Minibinder variants against ribosome-binding factor A

A leucine on a loop just past the end of a strand marked this site on bacterial ribosome-binding factor A, with side chains from two binder helices resting against it.

Target sequence: MSLKQERLASLIQKYISDIIQFELKNKSIGIVTVTRVRVSDDNSWAKVYISFLAGNKQEKLEILERSKGFIRSSLAKRLTIRRSPDIVFEIDNSFEEGQYISNLIKDTNKED

Starting minibinder, 63 residues in three helices: SPYLMAFFLAQQYGYIKNPAFKREAKRLLRMFDRARTLGAKRRVGRRIYRLLLKIEAEMWASQ

Predicted starting complex, target first:
Amino acid sequence: MSLKQERLASLIQKYISDIIQFELKNKSIGIVTVTRVRVSDDNSWAKVYISFLAGNKQEKLEILERSKGFIRSSLAKRLTIRRSPDIVFEIDNSFEEGQYISNLIKDTNKED
Amino acid sequence: SPYLMAFFLAQQYGYIKNPAFKREAKRLLRMFDRARTLGAKRRVGRRIYRLLLKIEAEMWASQ
């Protein structure tokens, strides 16, 4: 991904996390984390990798999929680009990013 | 995976409103980052998982 696409992916990760946290009111989903985002070369779609803390992953994925239209619409309002990407959710089964976690932990000190 | 638990907690950190949970989250994330072995990271990860369950329960009680 280009530097511009990396910035877009980071924004999408943040905004979708906020939308799931604050705008989806379905408690059944529980804690969900967006582990990474990949934007297609032409920005037409964004693959959003997700993990669920507990419970049946397929049931929770279906909850997200039923909300995809709402999530995409809310994302479009937050992005200032002419065309928002379509959203594709995928469960992340292979998270291995120790260095990224260290950087993320260090960033929590700034939020205090 | 303890790495996934740490990632969950780090992502949730900015959303935590309960000050006791937020303080514990910061401590556990620091402990995870400083742990030198997979065994030590796994022990911290179990504590992280338990905290995440408490946070999840508080989310449900807020309705």
């Amino acid at each position: 991904m280009s530097l511009k696409q990396e910035r877009l992916a980071s924004l999408i990760q943040k905004y979708i996390s906020d939308i799931i946290q604050f705008e989806l009111k379905n408690k059944s989903i529980g804690i969900v984390t967006v582990t990474r985002v990949r934007v297609s070369d032409d920005n037409s779609w964004a693959k959003v990798y997700i993990s669920f803390l507990a419970g049946n992953k397929q049931e929770k994925l279906e909850i997200l999929e039923r909300s995809k239209g709402f999530i995409r619409s809310s994302l479009a309002k937050r992005l200032t680009i002419r065309r928002s990407p379509d959203i594709v959710f995928e469960i992340d089964n292979s998270f291995e990013e120790g260095q990224y976690i260290s950087n993320l932990i260090k960033d929590t000190n700034k939020e205090d | 995976s303890p790495y996934l638990m740490a990632f969950f907690l780090a992502q949730q950190y900015g959303y935590i409103k309960n000050p006791a949970f937020k303080r514990e989250a910061k401590r556990l994330l620091r402990m995870f980052d400083r742990a030198r072995t997979l065994g030590a990271k796994r022990r911290v990860g179990r504590r992280i998982y338990r905290l995440l369950l408490k946070i999840e329960a508080e989310m449900w009680a807020s309705q």

Every structure and binding outcome here came from prediction, not measurement. Each mutant was built on and compared with the baseline, the best design up to that point.

Mutant 1. In our computational screen, Phe8→Met was predicted to strengthen binding greatly. On binder helix 1, Phe8 had lain across target Ile31 to Thr33 and Ser51 to Leu53. Methionine gave up only Ile31 and Val32, while binder Gln11 gained a hydrogen bond to the target Val34 backbone. A flexible side chain may have let the helix settle better on the strands. This became the baseline.

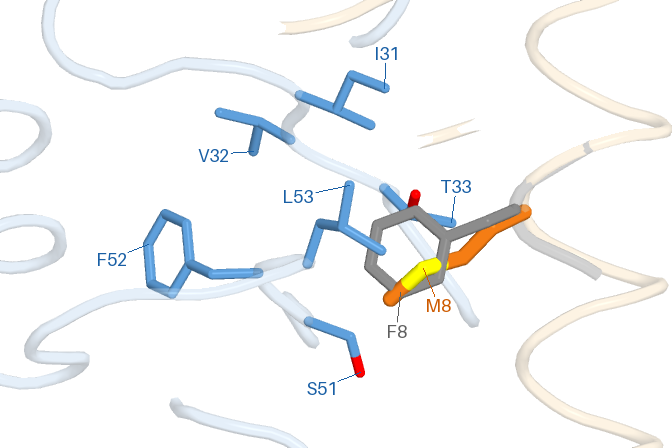
Phe8→Met beside target Thr33, Ser51 and Leu53, with the old side chain gray, the new one orange and target residues blue. In every panel, a dashed line is a polar contact in that particular model; the text follows the consensus of the predictions, so the two can differ.

Mutant 2. Predicted affinity following Met5→Trp, Tyr13→Asn and Leu52→Val turned out much lower. Binder Met5 and Leu52 had both touched target Leu53, and binder Tyr13 had hydrogen-bonded to target Asp112. The mutant could not be placed reliably, and no one substitution could be blamed.

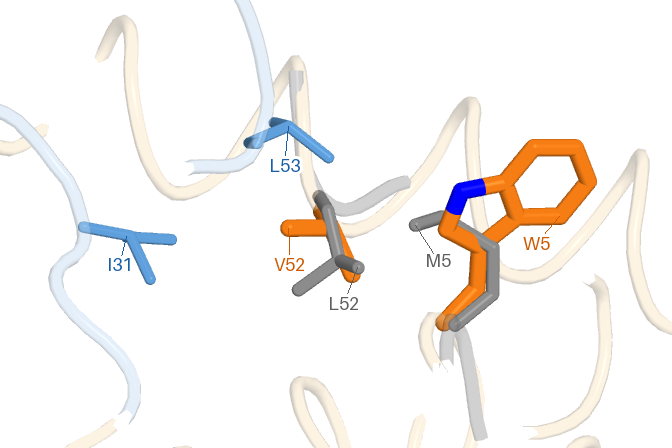
Leu52→Val and Met5→Trp with target Ile31 and Leu53.

Mutant 3. Met5→Ile and Glu56→Pro, applied to the baseline, yielded a far looser predicted binder, with no dependable binding geometry. Binder Glu56 had hydrogen-bonded to the target Ile31 backbone and formed a salt bridge with target Lys60. Proline could supply neither interaction and may also have distorted helix 3.

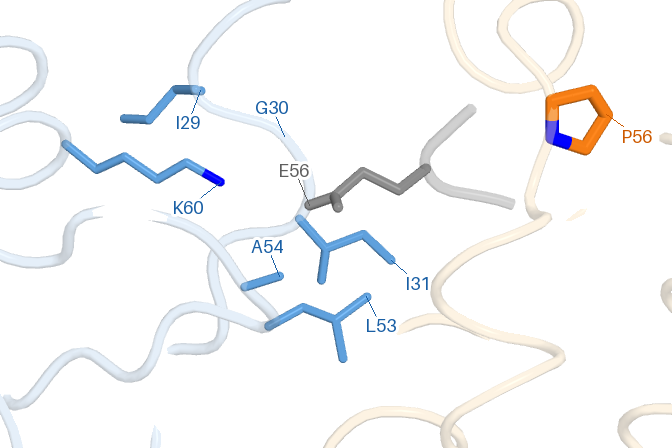
Glu56→Pro, overlaid on the baseline pose, near target Ile31, Leu53 and Lys60.

Mutant 4. Leu52→Asn was predicted to weaken binding sharply. From helix 3, the leucine had spanned target Ile31 and Leu53, whereas asparagine reached only the latter. A polar amide probably made a poor cover for these two hydrophobic side chains.

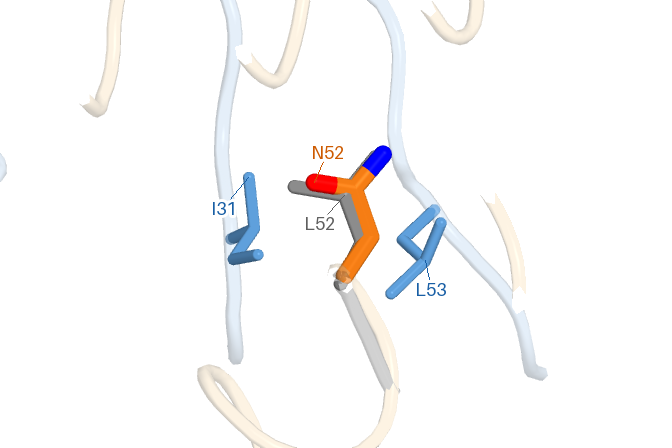
Leu52→Asn with target Ile31 and Leu53.

Mutant 5. Computed affinity after Tyr49→Ile and Met59→Glu came out much lower. These helix 3 positions lost their respective contacts with target Leu53 and Gly30. Binder Leu52 and Ile55 also left target Ile31, suggesting that the helix had shifted on the hydrophobic patch.

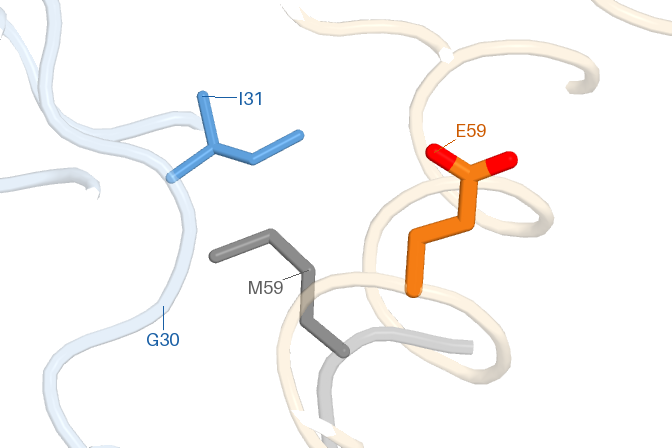
Met59→Glu near target Gly30 and Ile31.

Mutant 6. Met8→Gly, Leu52→Arg and Leu53→Tyr, applied to the binder, gave far looser modelled binding and no trustworthy complex. All three original side chains had touched target Leu53. Glycine presumably left a gap over the strands, and arginine would have brought charge to a nonpolar surface.

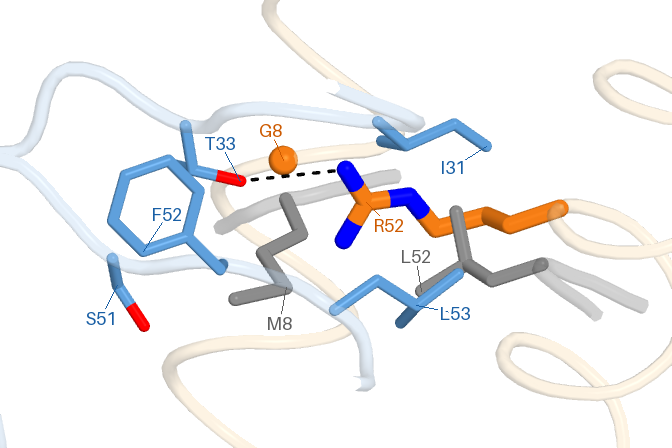
Leu52→Arg and Met8→Gly with target Ile31, Thr33 and Leu53.

Mutant 7. In the screen, Phe7→Trp was predicted to weaken binding greatly. On helix 1, Phe7 had nestled among target Thr33, Thr35, Phe95, Tyr100 and Leu104. Tryptophan exchanged Thr33 and Tyr100 for target Ile101, as though its larger ring could not take the same seat.

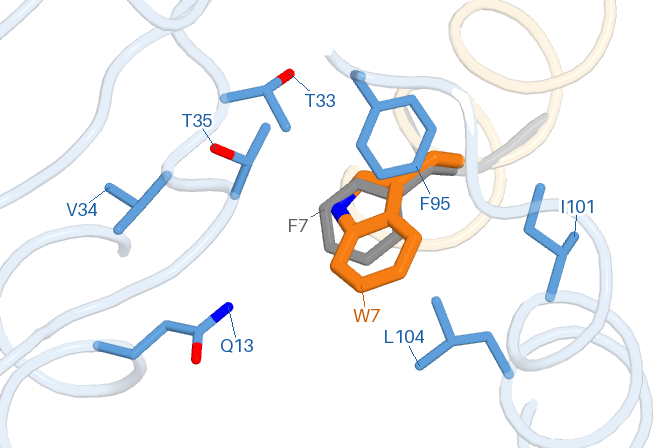
Phe7→Trp among target Thr33, Thr35, Phe95, Ile101 and Leu104.

Mutant 8. Predicted affinity following Tyr3→Phe and Gln12→Arg was lower. Binder Tyr3 had leaned on Glu97 and Ile101 of a target helix, but phenylalanine only grazed target Phe95. Arg12 kept target Ile31 and added a hydrogen bond to target Gln21, so position 3 seemed the likelier cause, though it was not tested alone.

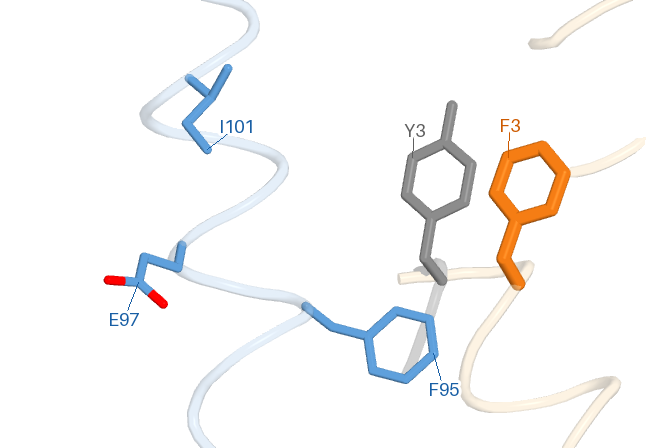
Tyr3→Phe with target Phe95, Glu97 and Ile101.

Mutant 9. Asp33→Pro and Tyr49→Arg together yielded a tighter predicted binder. Arg49 replaced packing against target Leu53 with a hydrogen bond to its backbone, while Pro33, on helix 2, let go of target Ile105. Binder Tyr3, Ala6 and Phe32 gathered around target Tyr100 as binder Phe7 left it. Either rearrangement could have helped, and both substitutions entered the baseline.

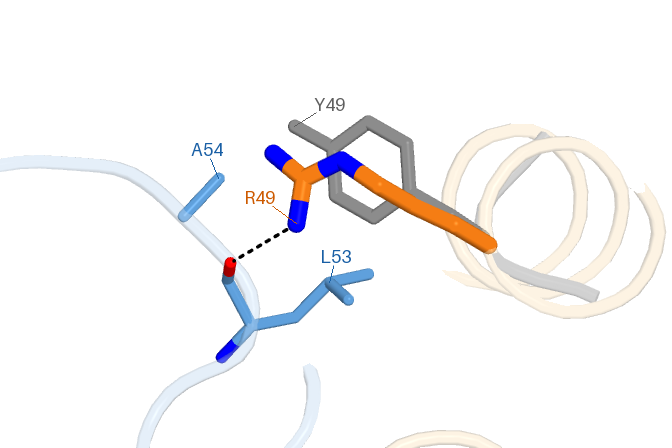
Tyr49→Arg beside target Leu53 and Ala54.

Mutant 10. Gln12→Tyr, Tyr15→Gln and Pro33→Ser were predicted to weaken binding markedly. Binder Tyr15 had hydrogen-bonded to both the side chain and backbone of target Asp18 while resting on target Gln21 and Phe22. Glutamine kept only Phe22. Tyr12 moved from target Ile31 to Gln21, and Ser33 touched target Ile105. Losing the Asp18 bonds was a plausible cause.

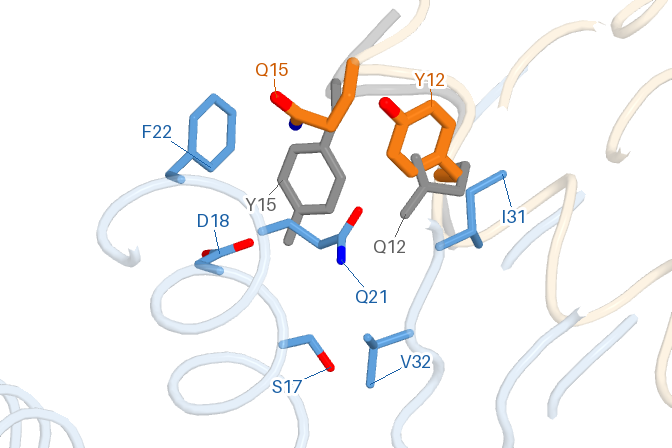
Tyr15→Gln and Gln12→Tyr with target Asp18, Gln21, Phe22 and Ile31.

Mutant 11. Modelled affinity after Lys26→His, Met59→Arg and Gln63→Phe turned out much lower. His26 made no lasting contact, Arg59 lost target Gly30, and Phe63 only brushed target Lys27. Binder Tyr15 also lost its bond to the target Asp18 backbone. The binder's C-terminal end may have sat less snugly.

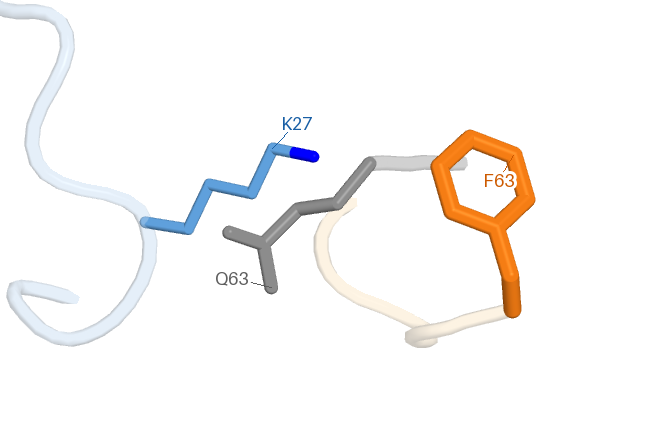
Gln63→Phe near target Lys27, with the baseline binder overlaid on the mutant's pose.

Mutant 12. Tyr15→Leu and Glu56→His, applied to the baseline, yielded a far looser predicted binder whose placement was uncertain. Leucine had no hydroxyl for target Asp18, and histidine no negative charge for target Lys60, so two polar anchors were probably lost at once.

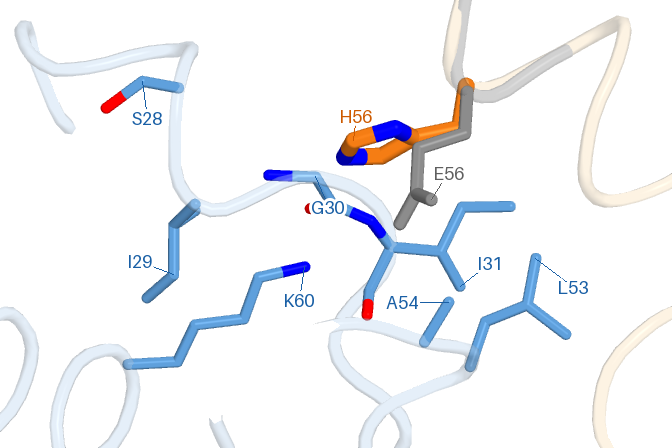
Glu56→His, overlaid on the baseline pose, near target Gly30, Ile31 and Lys60.

Mutant 13. Gln11→Met was predicted to leave binding about unchanged. Methionine kept target Thr33, gave up the hydrogen bond to the target Val34 backbone and reached target Leu104. New nonpolar packing may have offset the lost bond. The baseline kept Gln11.

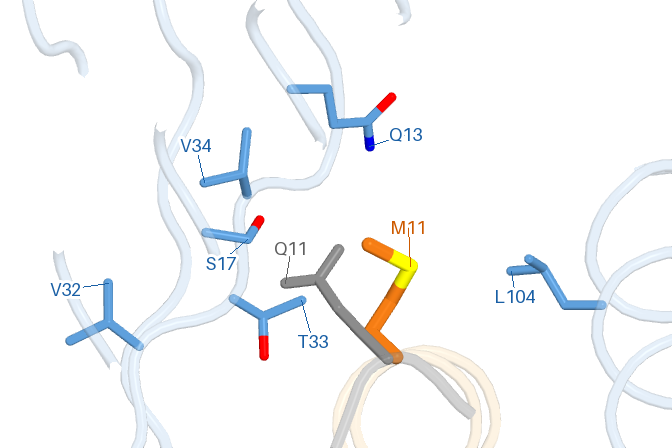
Gln11→Met with target Thr33, Val34 and Leu104.

Mutant 14. Computed affinity following Met5→Gln, Phe7→Leu and Lys26→Tyr was much lower. Binder Met5 had covered target Leu53, and Phe7 had covered target Thr33, Thr35 and Phe95, while Lys26 scarcely reached target Asp112. Poorer packing by helix 1 seemed likely, but no reliable structure emerged to show it.

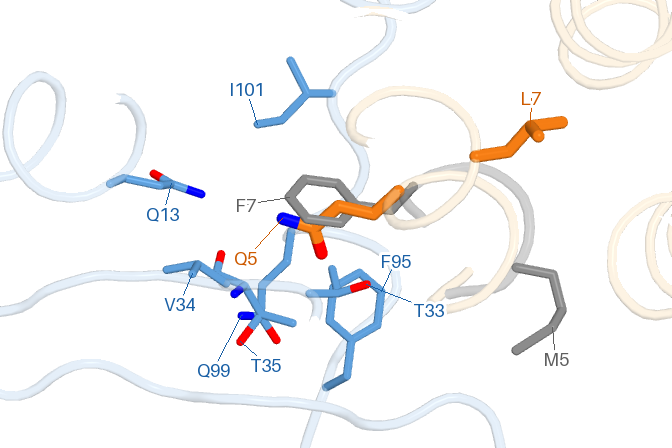
Phe7→Leu and Met5→Gln, overlaid on the baseline pose, with target Thr33, Thr35 and Phe95.

Mutant 15. Phe7→Tyr, Tyr15→Asn and Arg30→Lys produced a far looser binder in the prediction. Tyr7 gained hydrogen bonds to target Gln13, Tyr100 and the Val34 backbone, and Lys30 skimmed target Asn109. Asn15, however, lost target Asp18 and Gln21. That loss may have outweighed the new bonds, or burying the added hydroxyl may itself have been costly.

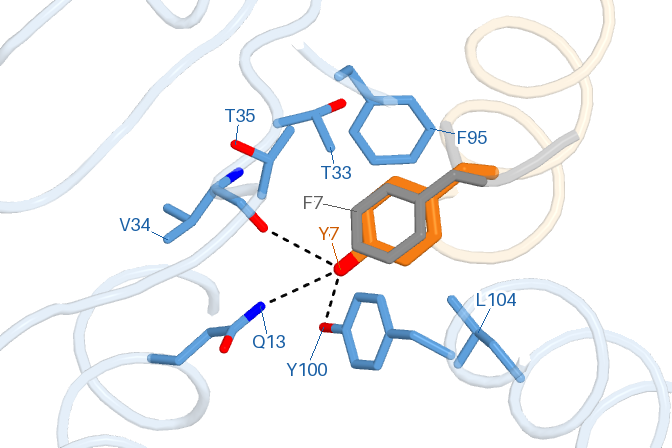
Phe7→Tyr among target Gln13, Val34, Phe95 and Tyr100.

Mutant 16. In the screen, Leu4→Trp was predicted to weaken binding severely. Tryptophan kept target Ser51 and Phe95 and added Thr35. Yet binder Tyr3 and Ala6 left target Tyr100, and binder Tyr15 lost its bond to the target Asp18 backbone. The bulky ring probably displaced helix 1.

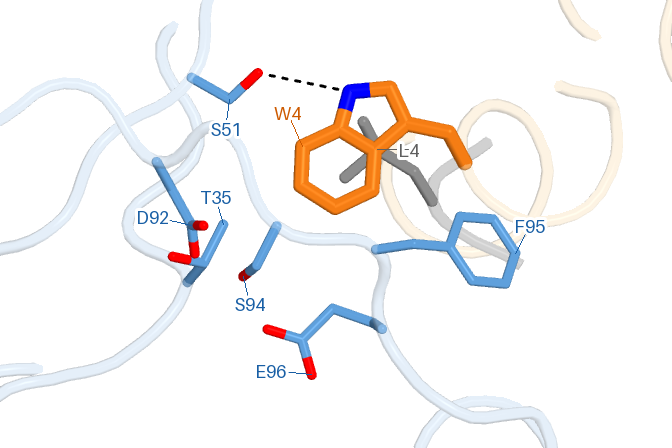
Leu4→Trp beside target Thr35, Ser51 and Phe95.

Mutant 17. Predicted affinity following Phe7→Trp, now on the baseline carrying Pro33 and Arg49, turned out much lower. As in mutant 7, the ring left target Thr33 and reached Ile101. The helix 1 contacts lost in mutant 16 disappeared here too, again suggesting excess bulk.

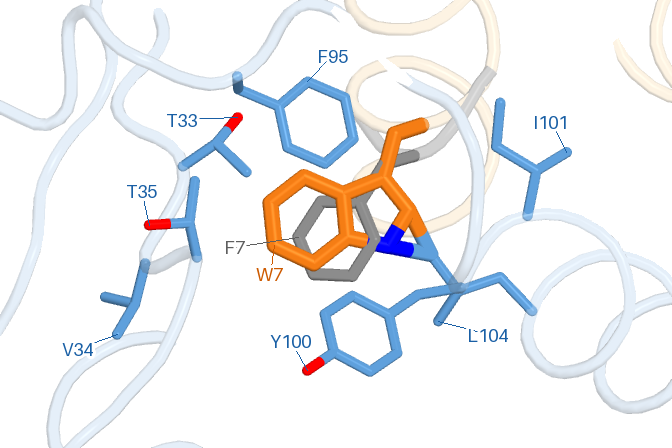
Phe7→Trp with target Thr33, Phe95, Tyr100 and Ile101.

Mutant 18. Ala10→Arg, Met59→Tyr and Trp60→Ile, applied together, yielded a tighter predicted binder. Where alanine had made no stable contact, Arg10 lay against target Leu104 and formed salt bridges with target Asp107 and Glu111. Tyr59 kept target Gly30, added Lys27 and hydrogen-bonded to the Gln21 backbone. Ile60 shifted from target Ser28 to Gly30, and binder Ser62 gained a hydrogen bond to target Lys27. Either region could have supplied the gain, and all three substitutions were carried forward.

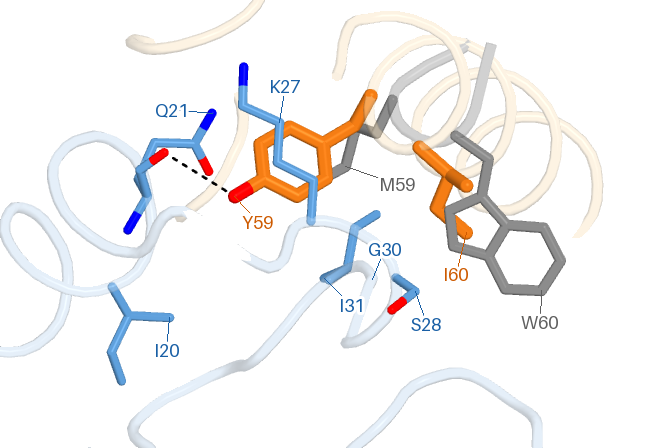
Met59→Tyr and Trp60→Ile with target Gln21, Lys27, Ser28 and Gly30.

Mutant 19. Leu4→Met was predicted to leave binding essentially unchanged. Methionine kept target Ser51 and Phe95 and added Thr35, just as tryptophan had, but its slimmer chain apparently fitted without disturbing helix 1. The baseline kept Leu4.

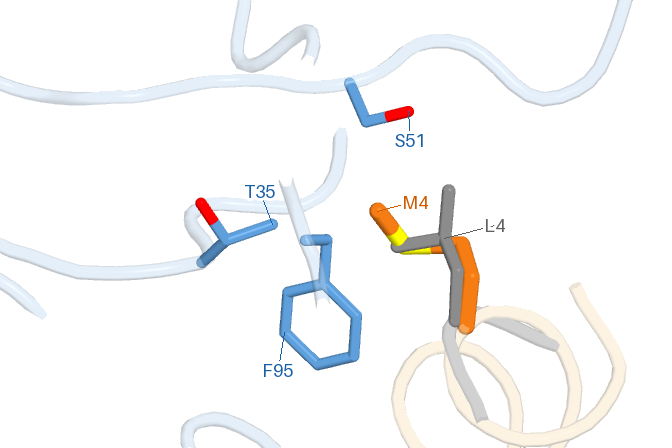
Leu4→Met beside target Thr35, Ser51 and Phe95.

The best design overall was mutant 18, predicted to bind far better than the start, with a confidently modelled interface. It carried Phe8→Met, Ala10→Arg, Asp33→Pro, Tyr49→Arg, Met59→Tyr and Trp60→Ile.

Final sequence: SPYLMAFMLRQQYGYIKNPAFKREAKRLLRMFPRARTLGAKRRVGRRIRRLLLKIEAEYIASQ

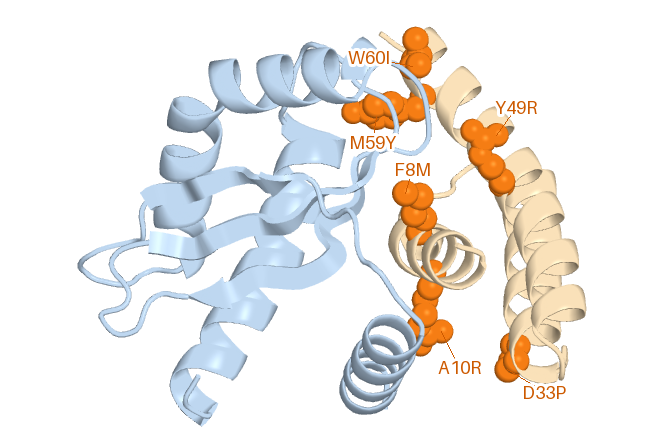
The whole final complex, with the target pale blue, the binder pale orange and side chains that differ from the start as orange spheres.

On binder helix 1, the predictions favored nonpolar side chains sized to the target's strands and Phe95: leucine or methionine at position 4, phenylalanine at 7 and methionine at 8, the only substitution to improve the design alone. Position 11 accepted glutamine or methionine. Target Ile31 and Leu53 were best served by hydrophobic cover, most clearly from binder Leu52.

Around that core, the favored binders had Tyr3 against target Glu97 and Tyr100, Tyr15 bonded to target Asp18, and Glu56 engaging target Lys60 and the Ile31 backbone. The best also had Arg10 facing target Asp107 and Glu111, and Tyr59 and Ile60 by target Gly30. These preferences were less certain because they rested on combined substitutions, as did Pro33 and Arg49, neither of which held a target contact in the final model.

The predictions disfavored tryptophan at binder positions 4 and 7 and asparagine at 52, along with every combination that replaced binder Met5, Tyr15 or Glu56. Extra contacts at one position were no guarantee of stronger predicted binding when established ones were lost elsewhere.